A nanobody against a MerR family regulator

The target was a MerR family DNA-binding transcriptional regulator from Actinomycetes, possibly just one domain of it.

Target sequence: MTGLLSIGEFATVTHLSVKTLRHYHEAGLLTPERVDPHSGYRYYSADQIPTAQVIRRFRDLDMPVPEVRRLLAADVGDRGALIADHLALLQRRLAATSEAVGTLQRLLEPAPRPLDVVYRHEPAAG

Starting nanobody, numbered sequentially rather than by an antibody scheme: DVQLQASGGGSVQAGGSLRLSCVASQNLSDVNEVGWYRQVPGSQRERVALITAFYTYYAGSVEGRFTISRDNAKNSIYLQMNNLKPEDSAVYYCRAQFIESYWGQGTQVTVSS

The two are predicted to dock like this:
């Protein structure tokens, strides 16, 4: 086997933090190739880099760790349903965000009526 | 704990084929990385193949000749070994990588010239 990478080296090449890699191990999402039985120190194989990159992509899409774990372990026929479920969640969030943007846009619209405008003392800018 | 039982080893002549099977005691549907390793006496265990839903790895020495697959419905991991060479002779171990790694007991493959 070409060399094992320390958790720090693996973090660097995958653009993940050491803290994130420890979390992924504890969650069963990405298990080190070897854990030193005395010290507990984690070593990864370079061959695990593509798996880490797939995980990163789904995590960047806001998929929870347990869902990514199930997705990575799924047979081909089951993957589509898991991805579709997450897509539906993101679509609901998009709709809610669009409503929030519209609300904020209405609050910023200048619609003063002459008799409704009241001059007020403004607080100091913070 | 997950228990893994490897089988399918045996003796074949160079150029022959074998199919290794590894059956888990429990459903593997939450285990994302499964693989096959091999070991020759006096050497470190080497990774032969690894499979996830999106990625398959093969050691350079076996690429194009070996095929790993998994079947979650049968709780099984397979290694199809074609065009076997004497240097493929080893004890082959399956591995399931979850929070802890689980190993099979191994199955011997012997390839004669």

No experiment stands behind these structures or binding outcomes; all are computed predictions.

The first design carried p.Asn32Thr in CDR1 and was predicted to bind more weakly than the reference, meaning the best design so far, here the starting nanobody. Asn32 had hydrogen-bonded to the backbone of target Leu29 and rested against target Leu72 and Ala73. The threonine variant could not be placed reliably on the target, so its contacts offered no explanation.

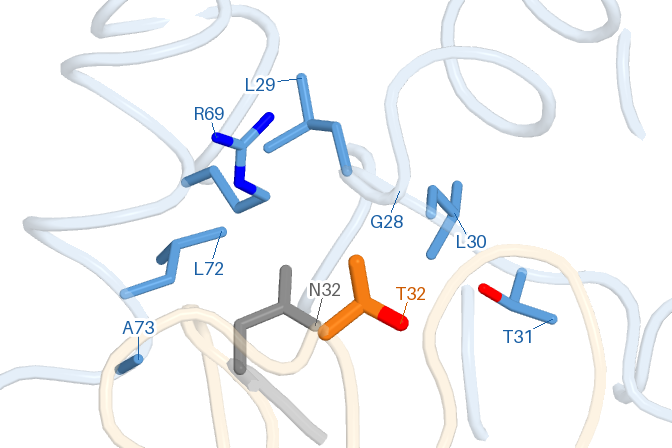
Mutation p.Asn32Thr on the earlier pose near target Leu29, Leu72 and Ala73, with the old side chain gray, the new one orange and target residues blue. Here and below, any dashes link polar atoms that lie close in one sampled model; a bond that most other predictions lack is treated as absent in the text.

Pairing p.Asn32Thr with p.Tyr55Phe in CDR2 gave a design that probably bound better, as modelled. Thr32 kept the bond to the target Leu29 backbone and lay against target Arg69 and Leu72. Phe55 touched target Pro50, as tyrosine had, and also target Val54. Elsewhere, binder Asp30 gained a salt bridge to target Arg69, while binder Arg47 lost a hydrogen bond to target Ser45. Since threonine alone had done worse, Phe55 made the difference in this background, perhaps because a ring without a hydroxyl suited the nonpolar helix surface. This design became the reference.

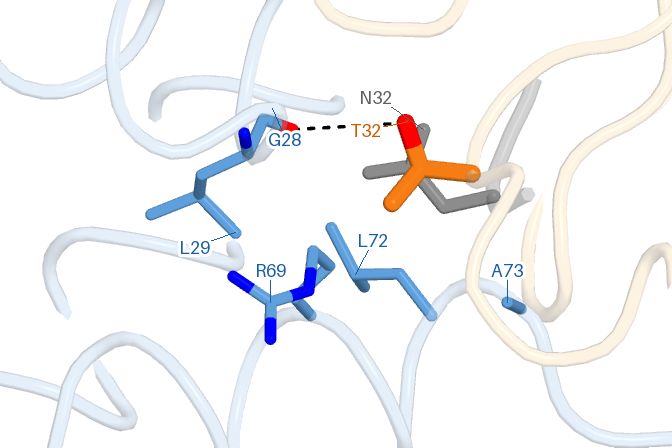
Mutation p.Asn32Thr near target Leu29, Arg69 and Leu72.

With p.Gln97Gly in CDR3, the binder was a far weaker predicted hit than the reference. Gln97 had lain against target Thr31 and hydrogen-bonded to its backbone. Glycine has no side chain and makes a loop more flexible, and either change might explain why no dependable pose emerged.

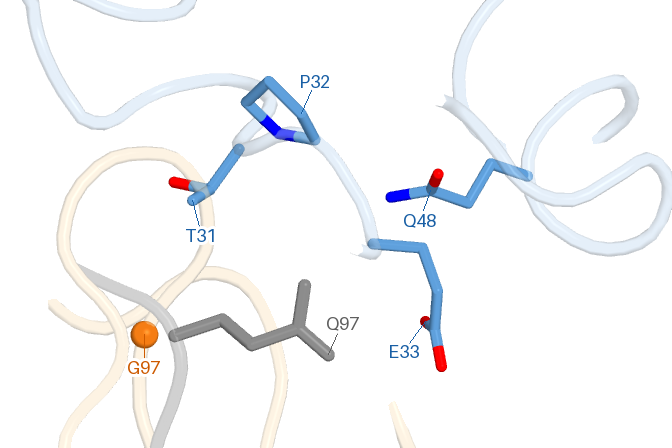
Mutation p.Gln97Gly on the earlier pose near target Thr31 and Pro32.

The neighboring CDR3 mutation, p.Phe98Asp, was predicted to bind much worse. Phe98 had made a hydrogen bond from its backbone to target Thr31, and the variant had no trustworthy pose. Aspartate could in principle have made the same bond, so the likelier problem was trading a broad aromatic ring for a small charged group.

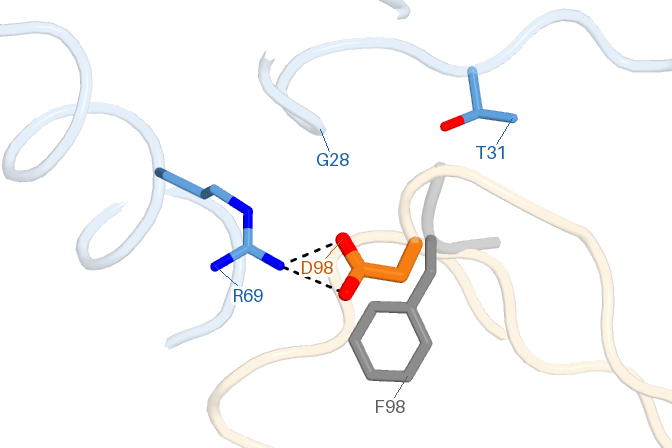
Mutation p.Phe98Asp near target Gly28, Thr31 and Arg69.

With p.Glu33Thr in CDR1, the modelled interaction lost a great deal of strength against the reference. Binder Glu33 had hydrogen-bonded to target Gln48, and the variant's placement was uncertain. Threonine is polar too, but may have been too short to reach that partner.

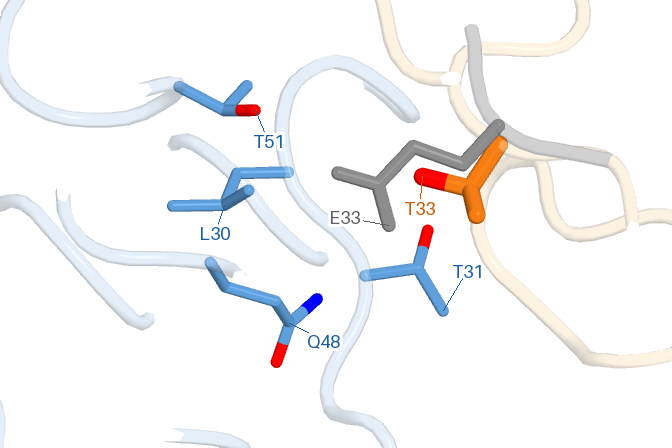
Mutation p.Glu33Thr on the earlier pose near target Thr31, Gln48 and Thr51.

Against the reference, the CDR1 variant p.Asp30Leu was probably the weaker binder by far, according to the prediction. Asp30 had formed the salt bridge with target Arg69. Leucine can offer arginine neither a charge nor a side-chain hydrogen bond, which plausibly explained the lack of a reliable pose.

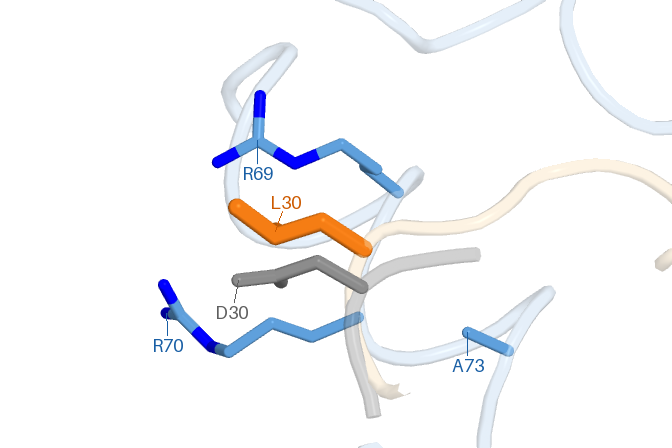
Mutation p.Asp30Leu on the earlier pose near target Arg69, Arg70 and Ala73.

The CDR3 variant p.Ile99Arg, set beside the reference, was predicted to bind more tightly. Ile99 had touched target Glu26 and hydrogen-bonded through its own backbone to target His25. Arginine kept both contacts and added a hydrogen bond to the Glu26 backbone. Its long side chain, tipped with hydrogen-bond donors, seemed well suited to this polar stretch of helix, although no salt bridge appeared. This design became the reference.

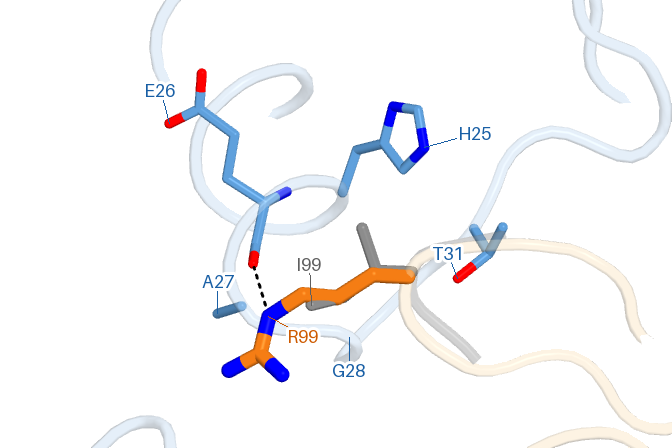
Mutation p.Ile99Arg near target His25 and Glu26.

The p.Thr32Tyr design probably bound much worse, as computed. Binder Thr32 had bonded to the target Leu29 backbone while fitting against target Arg69 and Leu72. No convincing pose was found with tyrosine, suggesting that a site that had held asparagine and threonine lacked room for a ring.

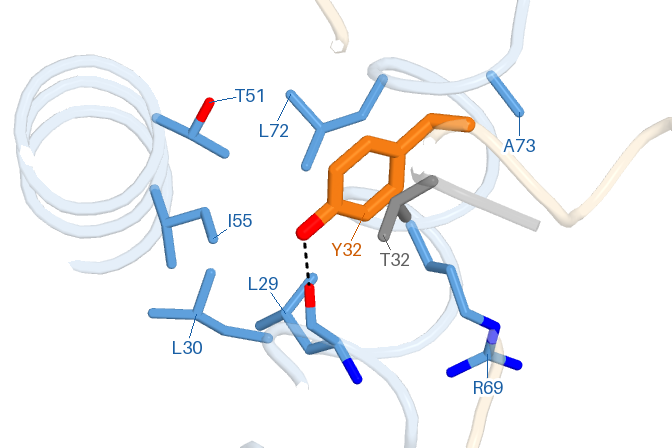
Mutation p.Thr32Tyr near target Leu29, Arg69 and Leu72.

With p.Phe98Tyr, the binder was a predicted hit comparable to the reference. Phe98 now lay against target Gly28 as well as making its backbone bond to target Thr31. Tyrosine preserved both contacts and also touched target Arg69. The ring appeared to matter more than the hydroxyl, and the reference kept phenylalanine.

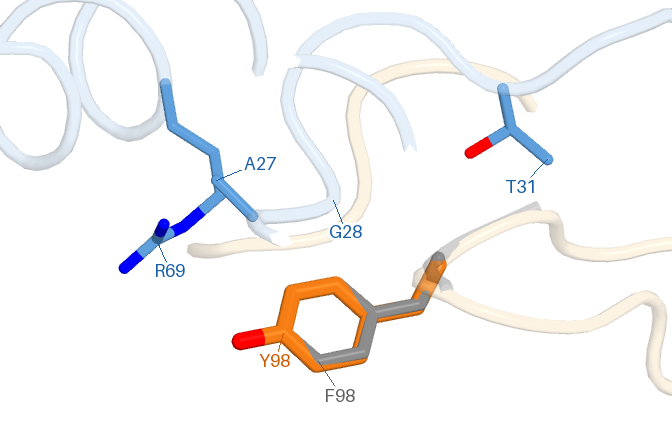
Mutation p.Phe98Tyr near target Gly28, Thr31 and Arg69.

At the same position, p.Phe98Leu was predicted to bind worse. Leucine retained the backbone bond to target Thr31 but lost the contact with target Gly28, and binder Arg99 lost its bond to the target Glu26 backbone. Hydrophobicity alone was apparently insufficient. A flat ring can lie close over a glycine, which a branched side chain does less well.

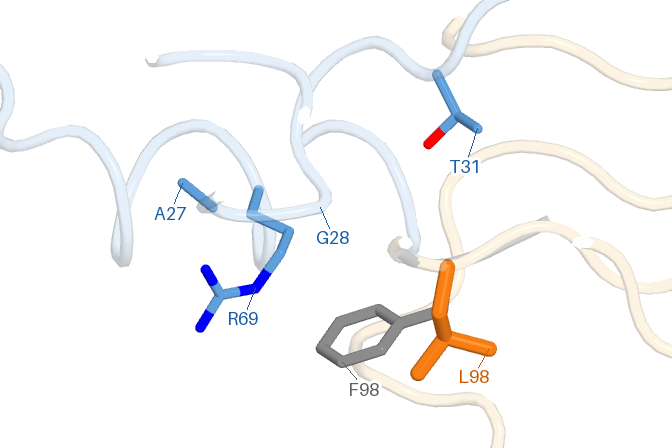
Mutation p.Phe98Leu near target Gly28 and Thr31.

With p.Asp30Gln and p.Arg99Trp together, the predicted interaction lost strength against the reference. Gln30 made a hydrogen bond to target Arg69 in place of the salt bridge. Trp99 kept the backbone bond to target His25 but neither of the contacts with target Glu26, and binder Phe98 came away from target Gly28. Each mutation removed a charge and gave up an interaction, so the loss could not be assigned to just one.

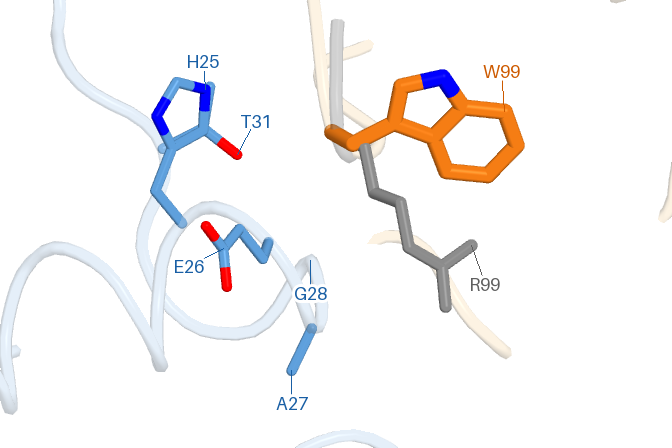
Mutation p.Arg99Trp near target His25, Glu26 and Gly28.

A design combining p.Tyr57Phe in CDR2 with p.Phe98Ile was probably a weaker binder than the reference, as modelled. Phe57 still leaned on target Asp47 but, lacking the hydroxyl, lost the hydrogen bond to its backbone. Ile98 only grazed target Gly28 and Thr31. Contacts shifted elsewhere too: binder Arg47 gained bonds to target Glu33 and Ser45, while binder Asp30 lost its salt bridge and binder Thr52 its hydrogen bond to target Thr51. The result echoed the leucine at position 98, but either mutation could have contributed.

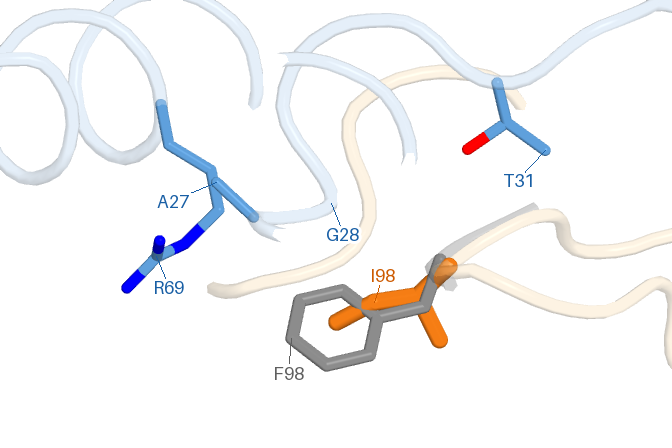
Mutation p.Phe98Ile near target Gly28 and Thr31.

The p.Arg99Gly variant, compared with the reference, was predicted to bind far more weakly. Glycine made backbone hydrogen bonds to target His25 and Thr31, but both contacts with target Glu26 disappeared. Binder Phe98 lost its own bond to Thr31, and binder Ala53 lost one to target Arg79. Backbone bonding at position 99 seemed unable to make up for a missing side chain and a more flexible loop.

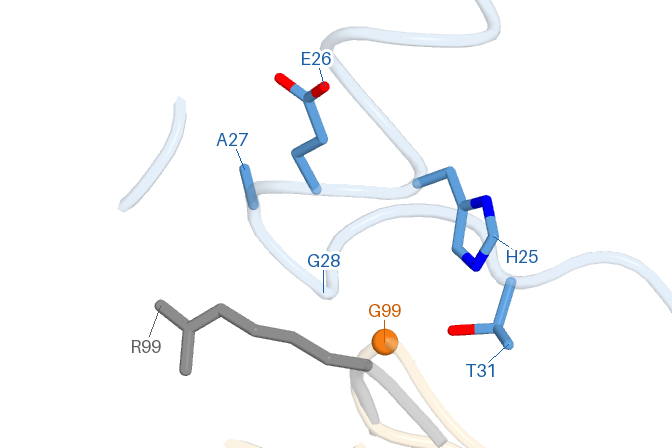
Mutation p.Arg99Gly near target His25, Glu26 and Thr31.

The design with p.Asp30Leu and the CDR2 mutation p.Thr52Glu probably bound much worse, as computed. It replaced the binder's salt-bridge partner for target Arg69 and its hydrogen-bond partner for target Thr51, and could not be placed with confidence. Leu30 had already been very costly alone, so little could be learned about Glu52.

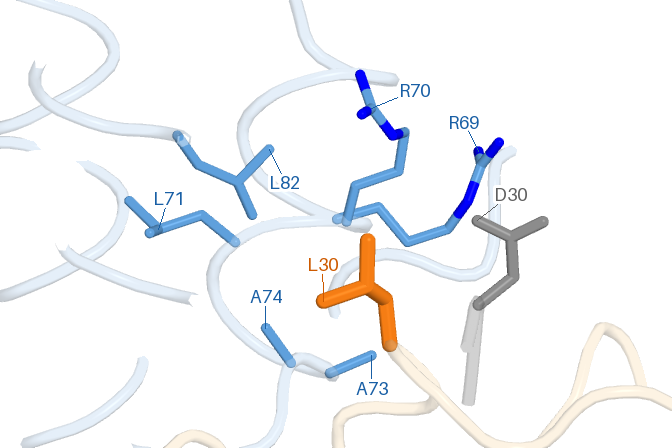
Mutation p.Asp30Leu on the earlier pose near target Arg69, Arg70 and Ala73.

With p.Tyr57Pro, the binder was a much weaker predicted hit than the reference. Binder Tyr57 had rested on target Asp47 and hydrogen-bonded to its backbone. The variant had no credible pose, perhaps because proline both removed that reach and constrained the CDR2 backbone.

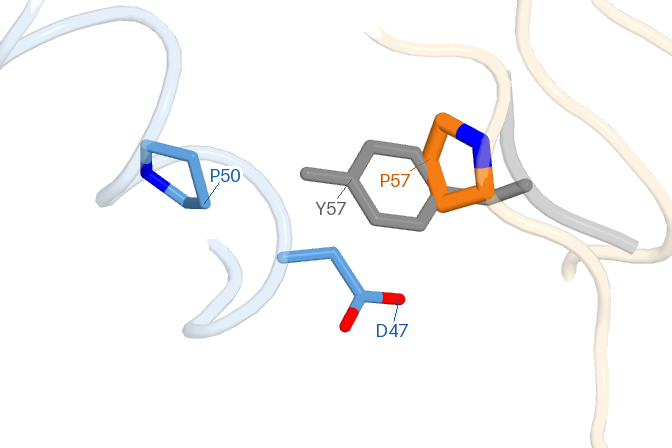
Mutation p.Tyr57Pro near target Asp47 and Pro50.

The p.Glu33Gln design was predicted to bind better. Binder Glu33 had bonded to target Gln48, but it also sat close to the target's own Glu33, another negative charge. Glutamine kept the Gln48 bond, settled against target Thr31 and hydrogen-bonded to its backbone. Binder Arg47 gained a salt bridge to target Glu33, although binder Ala53 lost its bond to target Arg79. Unlike threonine, glutamine preserved the side chain's length while removing the charge, which likely relieved repulsion without sacrificing reach. This design became the reference.

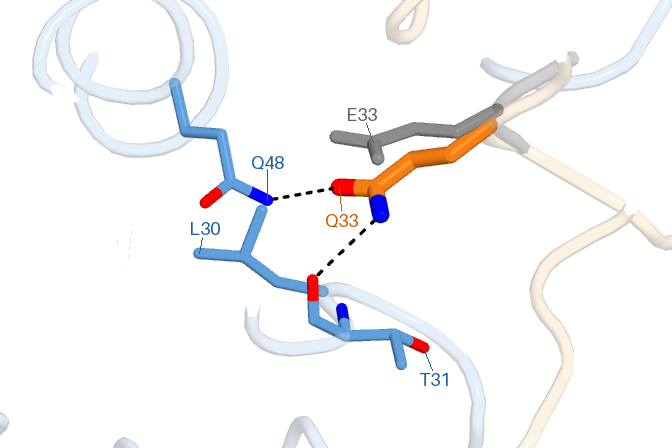
Mutation p.Glu33Gln near target Thr31 and Gln48.

With p.Phe54Leu and p.Phe55Met in CDR2, the modelled interaction lost much of the reference's strength. Binder Phe54 had nestled among target Val54, Phe58, Leu71, Leu72 and Arg79, while binder Phe55 covered target Pro50, Thr51 and Val54. The variant yielded no reliable pose. Both replacements were hydrophobic, so ring size and shape probably mattered, though their separate effects were unknown.

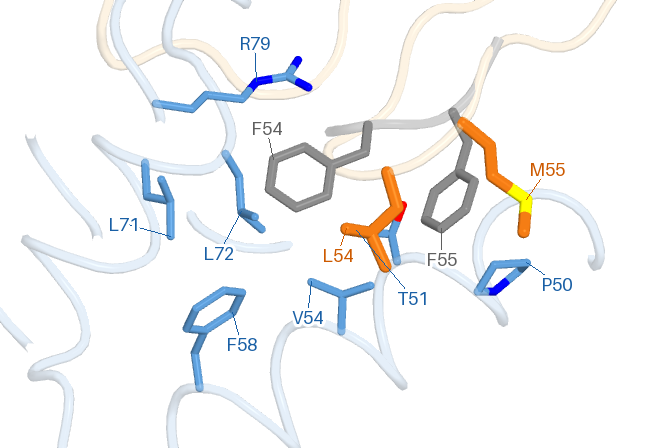
Mutations p.Phe54Leu and p.Phe55Met on the earlier pose near target Pro50, Val54, Phe58 and Leu72.

The best design overall carried p.Asn32Thr, p.Glu33Gln, p.Tyr55Phe and p.Ile99Arg. It had a confidently modelled interface and was predicted to bind far better than the starting nanobody.

Final sequence: DVQLQASGGGSVQAGGSLRLSCVASQNLSDVTQVGWYRQVPGSQRERVALITAFFTYYAGSVEGRFTISRDNAKNSIYLQMNNLKPEDSAVYYCRAQFRESYWGQGTQVTVSS

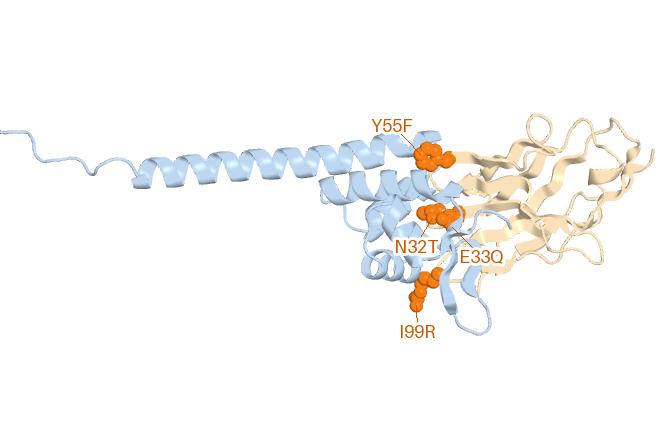
The whole final complex, with the target pale blue, the binder pale orange and side chains that differ from the start as orange spheres.

For this target, the predictions favored aromatic rings at binder positions 54 and 55, over the largely nonpolar helical surface around target Val54, and phenylalanine or tyrosine at 98, beside the Gly28 to Thr31 loop. Around these, they favored polar side chains matched to their partners: aspartate at 30 for target Arg69, a long neutral glutamine at 33 for target Gln48 and Thr31, tyrosine at 57 for target Asp47, glutamine at 97 along the Thr31 loop, and arginine at 99 for target Glu26. Position 32 suited a small polar residue, with threonine favored only alongside Phe55. Binder Tyr37, Arg47 and Arg95, never mutated, supplied polar partners for target Glu33.

The predictions disfavored glycine at binder positions 97 and 99, proline at 57, a bulky ring at 32, leucine at 30, and a short or acidic side chain at 33. They also argued against giving up the ring at 98, or the rings at 54 and 55 together, even for other hydrophobic residues.